Editing an antibody against a cyanobacterial DUF2809 protein

The target was a DUF2809 domain-containing protein from Cyanophyceae, possibly just one domain of it. Its site combined helical surfaces with two loop stretches. The binder was an antibody Fv, with heavy (HC) and light (LC) chains each numbered sequentially. Every structure and binding effect here was computed, and none was measured.

Target sequence: MQLNIKVYRYWLYGSLIVIVPLGMATKFYRGWGEWWINDYAGGILYEILWMILVALAWPKLRLWKVAIAVFLFTSFLEILQLWHPPLLQALRSTLLGKLILGTTFVGWDFPHYAIGCGLGWLALYRLQKALTHS

Starting antibody: VH: QVQLQESGPGLVKPSETLSLTCSVSGASISYSDLIWIRQPAGKGLEWIGRFTEYAPPDYNPSLRSRVTMSVDTSKNQFSLKLTSVTAADTAVYYCARLLIPLPRSGREEYWGQGTLVTVSS VL: DIQMTQSPATLSASVGDRVSITCRASQSIFFGLAWYQQKPGKAPKLLIYKAHILQSGVPSRFSGSGSGSEFTLTISSLQPDDFAIYYCQQDFITPYTFGQGTKVEIK

The predicted pose of the binder on its target:
């Protein structure tokens, strides 16, 4: 059975509606494990968010290509946080610029980005498989 | 320019209740960890507790039975009460506000100037 | 509770010296450590958080290193403004706890 792109995009939009509030909520968690959840779980969800966005734009693109592209892109954005030219600082002063570009380089984000891409790949693979078997 | 200011009595009698208020100007206290720390003269810092909007307050176990924190968002203030005080509770008391950051943003931490509270008969 | 032990208790140094302060935790706190500077009559000022990340507005001569249970604050070239008391604090598990402090003074 072939993947129905319209149904796939429908589920991708639904996933986006869930993942964005969940990512914001990681900052508010207080309790066991808060240290990791506050600082790093958001990075994993950030990668999954980008994989959903790329899959929405190019739903026929092979998932391993999506994962590699997202990892390289977000890794570039992480390194970019070390650079502070006036234009980037102006963009970072906006809400959307802070969320996308970030303001603080954290070297430990790279392993979490890799985990996020792996989990995102698995989740989208499972979704595509479910939609082709039903 | 976010500013925090502690206020309250500078002298408290033993066995009574120490009550302090932190007034915040320049920003809302919503979406923040609200913190009290104290420092006895010539000594180190002791974390008293943390209040957040979305979870039960966390108090230092050594003080838990005597400590209560409260928040008044309409006045943009938060408060500390410490019951049954002794001379050991004499210290400079600081309030602090840690803004819950946006994803991928750095830490924003603001402290008050501190207020000395002396426990003496 | 996690005990934080700083060494040395007092450090005498000259302007321009490279100085280091060590903080040890009684158990692993991963990277959950902050460094504060406190001058007489003032509130502590955050220098470094998550063991390595320099707070905005803090001079680049300050750096942090370490993970797990042993951490170091380094000042690469001591300036007159740096004579103060320095505290480490673990923020890994409540109750958050501070080291006893290290006084950096003029030799």
């Amino acid at each position: 059975m072939q993947l129905n792109i319209k149904v796939y995009r429908y589920w991708l939009y639904g996933s986006l509606i869930v993942i964005v509030p969940l990512g914001m909520a990681t900052k508010f968690y207080r309790g066991w494990g808060e240290w990791w959840i506050n600082d790093y779980a958001g990075g994993i969800l950030y990668e999954i968010l980008w994989m959903i966005l790329v899959a929405l734009a190019w739903p026929k693109l092979r998932l391993w290509k999506v994962a590699i592209a997202v990892f390289l892109f977000t890794s570039f954005l992480e390194i970019l946080q070390l650079w502070h030219p006036p234009l980037l600082q102006a963009l970072r002063s906006t809400l959307l610029g802070k969320l996308i570009l970030g303001t603080t380089f954290v070297g430990w984000d790279f392993p979490h980005y890799a985990i996020g891409c792996g989990l995102g790949w698995l989740a989208l693979y499972r979704l595509q498989k479910a939609l082709t078997h039903s | 320019q976010v500013q925090l200011q502690e206020s309250g009595p500078g002298l408290v009698k033993p066995s009574e209740t120490l009550s302090l208020t932190c007034s915040v100007s320049g920003a809302s206290i919503s979406y923040s960890d609200l913190i009290w720390i104290r420092q006895p003269a010539g000594k180190g810092l002791e974390w008293i507790g943390r209040f957040t909007e979305y979870a039960p307050p966390d108090y230092n176990p050594s003080l838990r039975s005597r400590v209560t924190m409260s928040v008044d968002t309409s006045k943009n203030q938060f408060s500390l009460k410490l019951t049954s005080v002794t001379a050991a509770d004499t210290a400079v008391y600081y309030c602090a506000r840690l803004l819950i950051p946006l994803p991928r943003s750095g830490r924003e931490e603001y402290w008050g100037q501190g207020t000395l509270v002396t426990v003496s008969s | 509770d996690i005990q934080m032990t700083q060494s040395p208790a007092t450090l005498s140094a000259s302007v321009g010296d490279r100085v280091s302060i060590t903080c040890r935790a009684s158990q692993s706190i991963f990277f959950g450590l902050a460094w504060y500077q406190q001058k007489p009559g003032k509130a502590p000022k955050l220098l470094i958080y998550k063991a390595h990340i320099l707070q905005s507005g803090v001079p680049s001569r300050f750096s942090g290193s370490g993970s797990g249970s042993e951490f170091t604050l380094t000042i690469s070239s001591l300036q007159p403004d740096d004579f103060a008391i320095y505290y480490c604090q673990q923020d890994f598990i409540t109750p958050y706890t501070f080291g006893q402090g290290t006084k950096v003074e003029i030799k």

Residues marked HC or LC belong to the antibody, and unmarked ones to the target. Each step was compared with the parent sequence, the best design up to that point.

Our calculations indicated that the first step, HC L102→I with HC S105→D, was neutral toward complex formation. Both sat in CDR-H3. Isoleucine rested against L95 and K98 as leucine had. Aspartate turned a glancing contact into a salt bridge with K98 and a hydrogen bond to T103, but HC G106 lost its bond to T104, perhaps offsetting the gain. The parent sequence stayed.

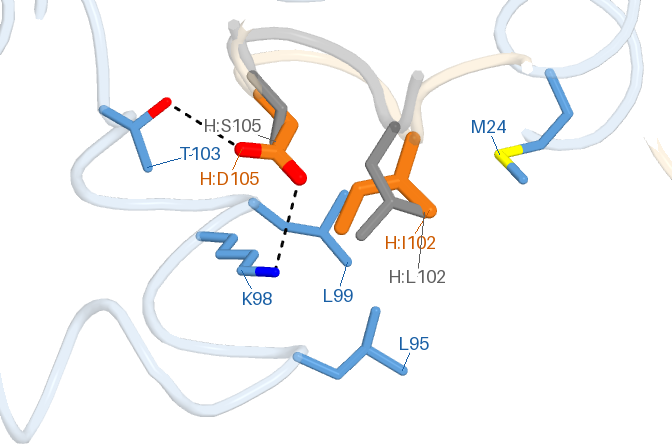
HC L102→I and HC S105→D near M24, L95, K98, L99 and T103, with old side chains gray, new ones orange and target residues blue. Throughout, dashed lines are the polar contacts of just the one model drawn; only those that persist from model to model count as bonds in the text.

I'd call the next step, HC D33→N with HC P101→S, neutral for predicted binding. Asparagine gave up a CDR-H1 salt bridge with R30, while serine, like proline, only grazed K27. CDR-H2 gained contacts with R30, which may have compensated. Neither edit was kept.

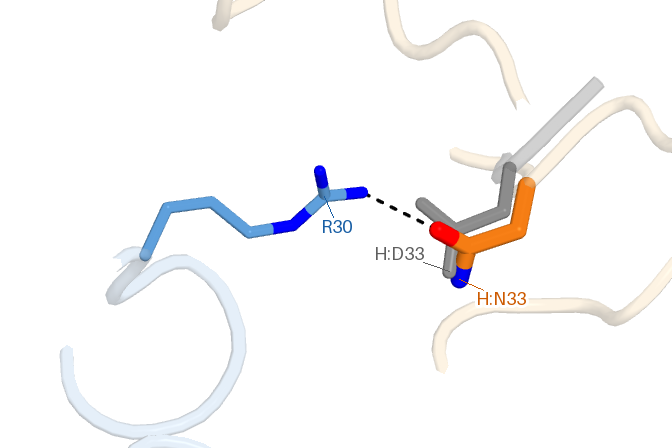
HC D33→N beside target R30.

Then came HC L99→P with LC F31→Q, and predicted binding improved. HC position 99 had no steady target contact either way, though proline might have stiffened CDR-H3. In CDR-L1, glutamine replaced ring packing on W108 with a hydrogen bond, while elsewhere HC R104 lost its salt bridge to E78. The credit could not be divided, and both edits entered the parent sequence.

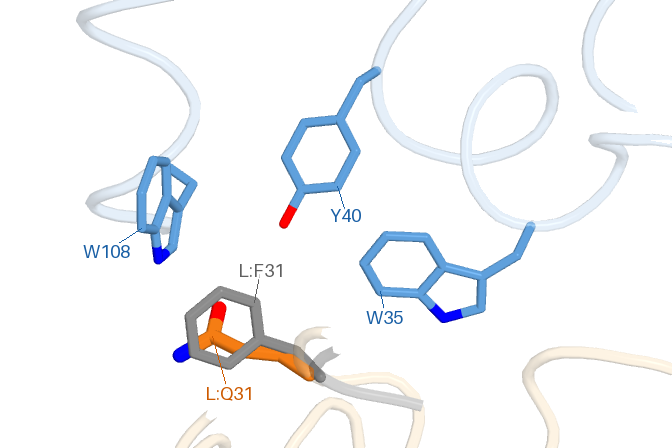
LC F31→Q with target W35, Y40 and W108.

So, HC P103→Y with LC Q31→V versus the new parent sequence: they were predicted to bind about the same. Tyrosine traded proline's contacts with M24 and L99 for G42, G43, Y46 and a hydrogen bond to Y113. Valine lay against W108 without glutamine's hydrogen bond, suggesting that bond was replaceable. The pair was set aside.

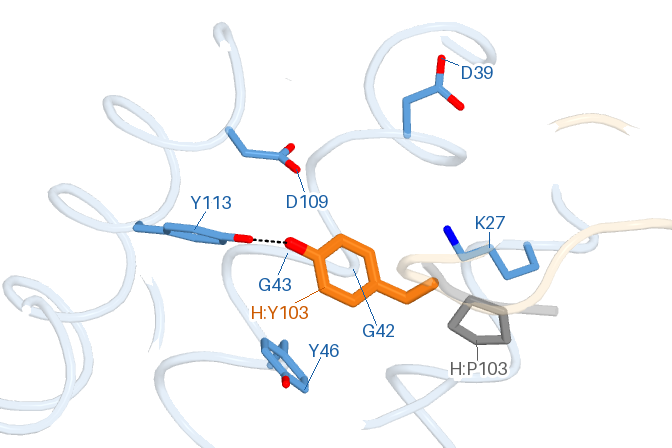
HC P103→Y among target K27, D39, G42, G43, Y46, D109 and Y113.

The binder next received HC R50→L and HC S105→K. The outcome was a large decline in predicted binding, and the pair was dropped. Leucine could not reproduce the arginine's salt bridge from CDR-H2 to E34, and lysine added positive charge near K98. Either could have hurt, but the complex was too uncertain to read new contacts.

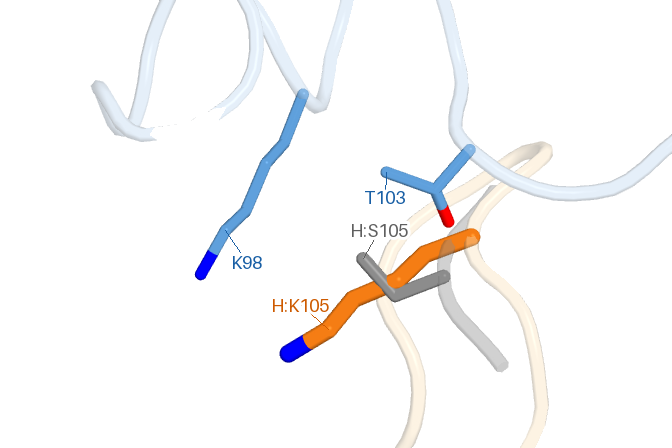
HC S105→K with target K98 and T103.

Computed for HC Y54→W with LC F30→L: essentially unaltered binding. Tryptophan preserved the packing on F28 and added a hydrogen bond to its backbone. The smaller leucine held on to W35 but no longer reached W108. The parent sequence stood.

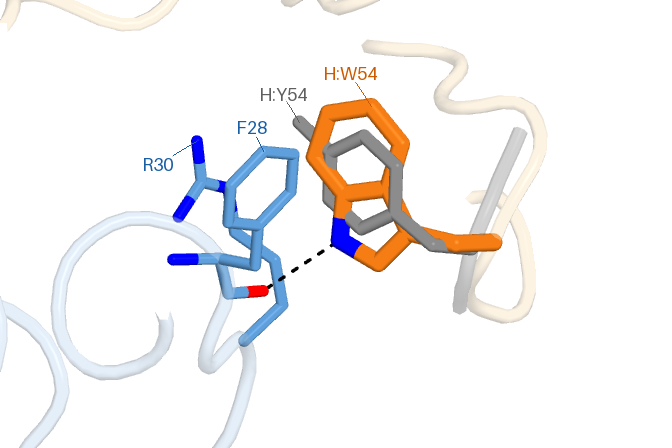
HC Y54→W beside target F28 and R30.

Our calculations indicated that HC R50→Y with HC I100→M strongly disfavored complex formation. Tyrosine removed the charge facing E34, and flexible methionine replaced a branched side chain seated on K27 and F28. No reliable arrangement emerged, leaving the cause uncertain, and both were discarded.

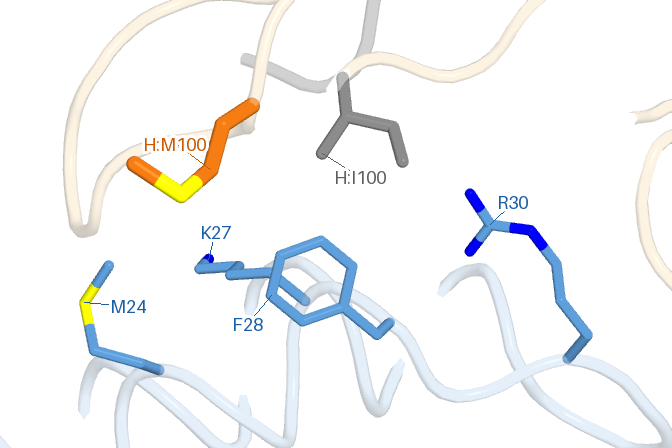
HC I100→M near target M24, K27, F28 and R30.

I'd call LC H52→S, LC F92→N and LC T94→P together a winner for predicted binding. In CDR-L3, asparagine retained phenylalanine's packing on W35 and added hydrogen bonds to W35 and the G33 backbone. Proline settled against G31, where threonine had made no steady contact, and the CDR-L2 serine merely brushed W108. Glycines leave a loop's backbone accessible, which plausibly suited these small partners. All three were carried forward.

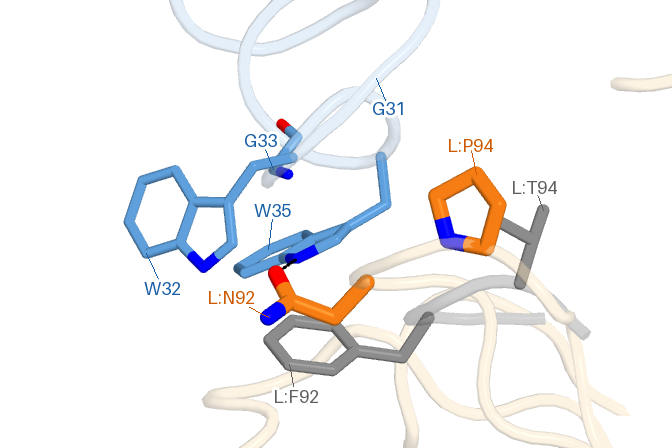
LC F92→N and LC T94→P along target G31, W32, G33 and W35.

Next were HC E109→Y, LC Q31→F and LC N92→V, and predicted binding worsened. HC position 109 stayed clear of the target. Phenylalanine extended glutamine's contact with W35 to Y40 and W108, but valine kept only the W35 packing and lost all of asparagine's hydrogen bonds. That loss may have outweighed the extra aromatic contact, and the set was rejected.

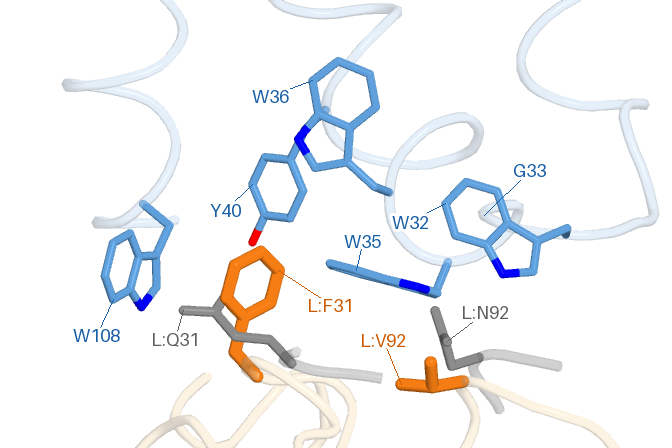
LC N92→V and LC Q31→F with target W32, G33, W35, W36, Y40 and W108.

So, HC R50→W with HC Y54→F versus the parent sequence: the variant was predicted to bind far more weakly. Tryptophan put uncharged bulk where arginine had paired with E34, and phenylalanine lacked the hydroxyl of a tyrosine now hydrogen-bonded to R30. The variant could not be placed on the target with confidence, and it went no further.

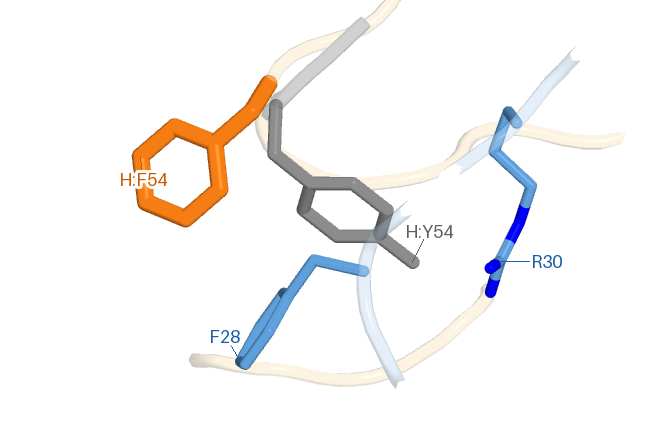
HC Y54→F beside target F28 and R30.

Another change was made: HC S105→K, LC I29→L and LC I53→A. The outcome was a decline in predicted binding. Lysine came up against K98, where like charges could repel. Leucine lost a faint contact with W35, and alanine only skimmed V106, on which isoleucine had rested. Repulsion and lost packing were both plausible costs, and none of the edits stayed.

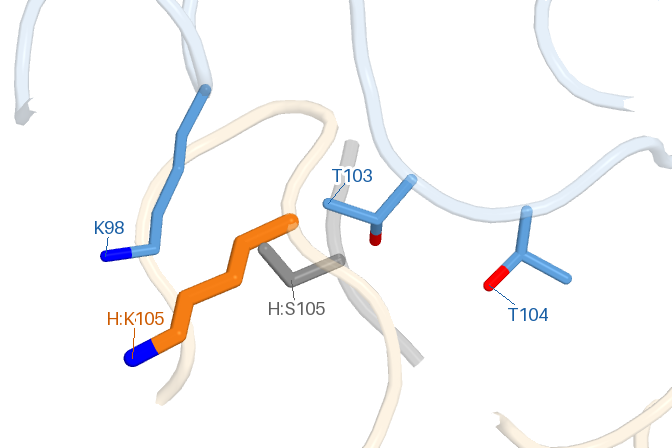
HC S105→K near target K98, T103 and T104.

Computed for HC R104→P with LC N92→F: weaker binding. In this parent sequence, arginine lay on Y46 and G102, paired with E78, and hydrogen-bonded to Y113 and the backbones of I100, L101 and T103. Proline, which cannot donate a hydrogen bond, was left resting on L99. Phenylalanine again offered W35 only packing, and the antibody shifted on the target. With two polar networks gone, neither edit could be blamed alone, and neither was kept.

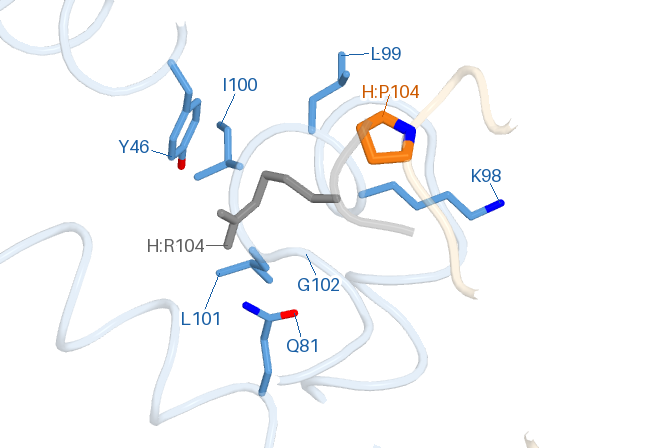
HC R104→P among target Y46, Q81, K98, L99, I100, L101 and G102.

Our calculations indicated that HC I100→S with HC S105→R strongly disfavored complex formation. Small, polar serine lost isoleucine's packing on K27 and scarcely reached F28. Arginine made only marginal contacts with T103, T104 and D109, apparently doing little to make up for that hydrophobic loss. The parent sequence remained.

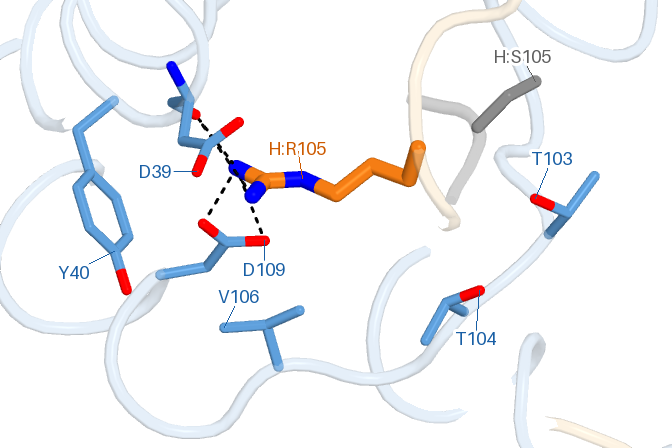
HC S105→R near target D39, Y40, T103, T104, V106 and D109.

I'd call HC R50→K, LC I29→V and LC N92→D a heavy loser for predicted binding. Lysine kept the E34 salt bridge but lost arginine's packing on R30. Aspartate still bonded to W35 but no longer to G33, and valine lost isoleucine's slight touch on W35. These modest changes did not fully explain so large a fall, though retaining the charge had evidently not been enough. All were dropped.

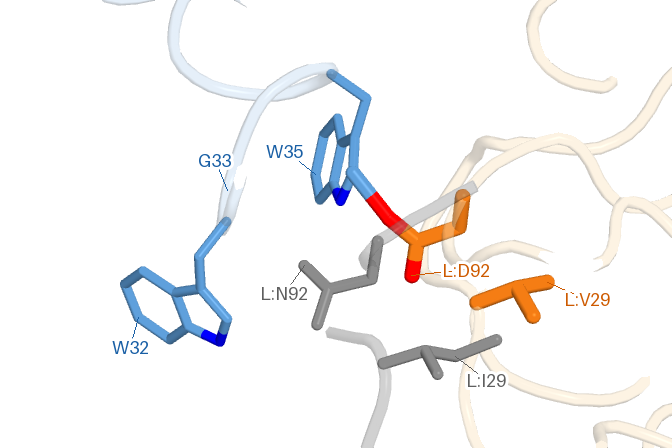
LC N92→D and LC I29→V with target W32, G33 and W35.

Then it was HC Y31→M with HC R104→M, and predicted binding worsened. The CDR-H1 methionine covered F28 as tyrosine had. The other lay against Y46 and Y113 and kept the backbone bond to T103, but lost arginine's remaining polar contacts, which seemed the likelier cost. The pair was not adopted.

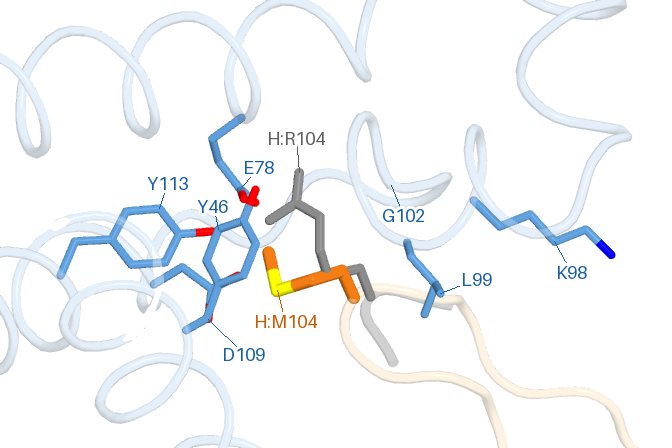
HC R104→M among target Y46, E78, K98, L99, G102, D109 and Y113.

So, HC G106→A with LC Y96→H versus the parent sequence: the variant was predicted to bind more tightly. Alanine preserved glycine's backbone bond to T104. Histidine gave up tyrosine's packing and hydrogen bond with E34, and HC R104 lost its bond to Y113. The contacts did not explain the gain, although alanine might have restrained CDR-H3. Both edits were kept.

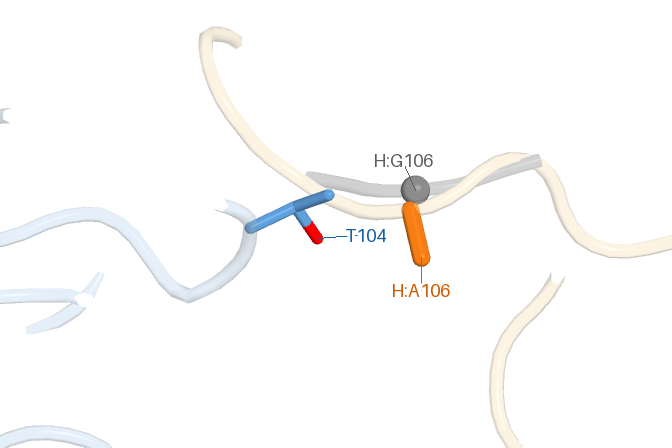
HC G106→A beside target T104.

That was the best design overall, with a confidently modelled interface and far better predicted binding than the start. It carried HC L99→P and G106→A, plus LC F31→Q, H52→S, F92→N, T94→P and Y96→H.

Final antibody: VH: QVQLQESGPGLVKPSETLSLTCSVSGASISYSDLIWIRQPAGKGLEWIGRFTEYAPPDYNPSLRSRVTMSVDTSKNQFSLKLTSVTAADTAVYYCARLPIPLPRSAREEYWGQGTLVTVSS VL: DIQMTQSPATLSASVGDRVSITCRASQSIFQGLAWYQQKPGKAPKLLIYKASILQSGVPSRFSGSGSGSEFTLTISSLQPDDFAIYYCQQDNIPPHTFGQGTKVEIK

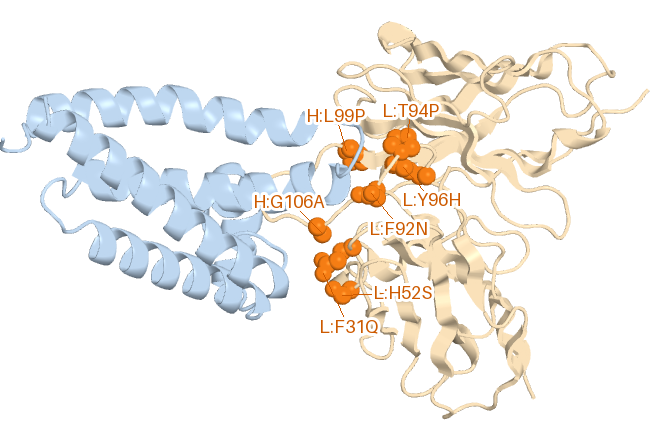
The final complex, with the target pale blue, the binder pale orange and side chains differing from the start as orange spheres.

What did this target want? Edits always came in groups, so each preference was an inference. The predictions favored arginine at HC 50 facing E34 and R30, and at HC 104 reaching Y46 and the backbone around I100 to T103. They favored branched hydrophobic packing from HC I100 on K27 and F28, with an aromatic ring at HC 54. On the light chain, they favored asparagine at LC 92 bonding to G33 and W35, alongside proline at LC 94 against G31. LC K50 paired with D39 and was never varied.

The predictions tolerated some variety at HC 33, 102 and 103 and LC 30. They argued against replacing either arginine, even with lysine at HC 50, against positive charge at HC 105, and against giving up HC I100 or the backbone bonds of LC N92.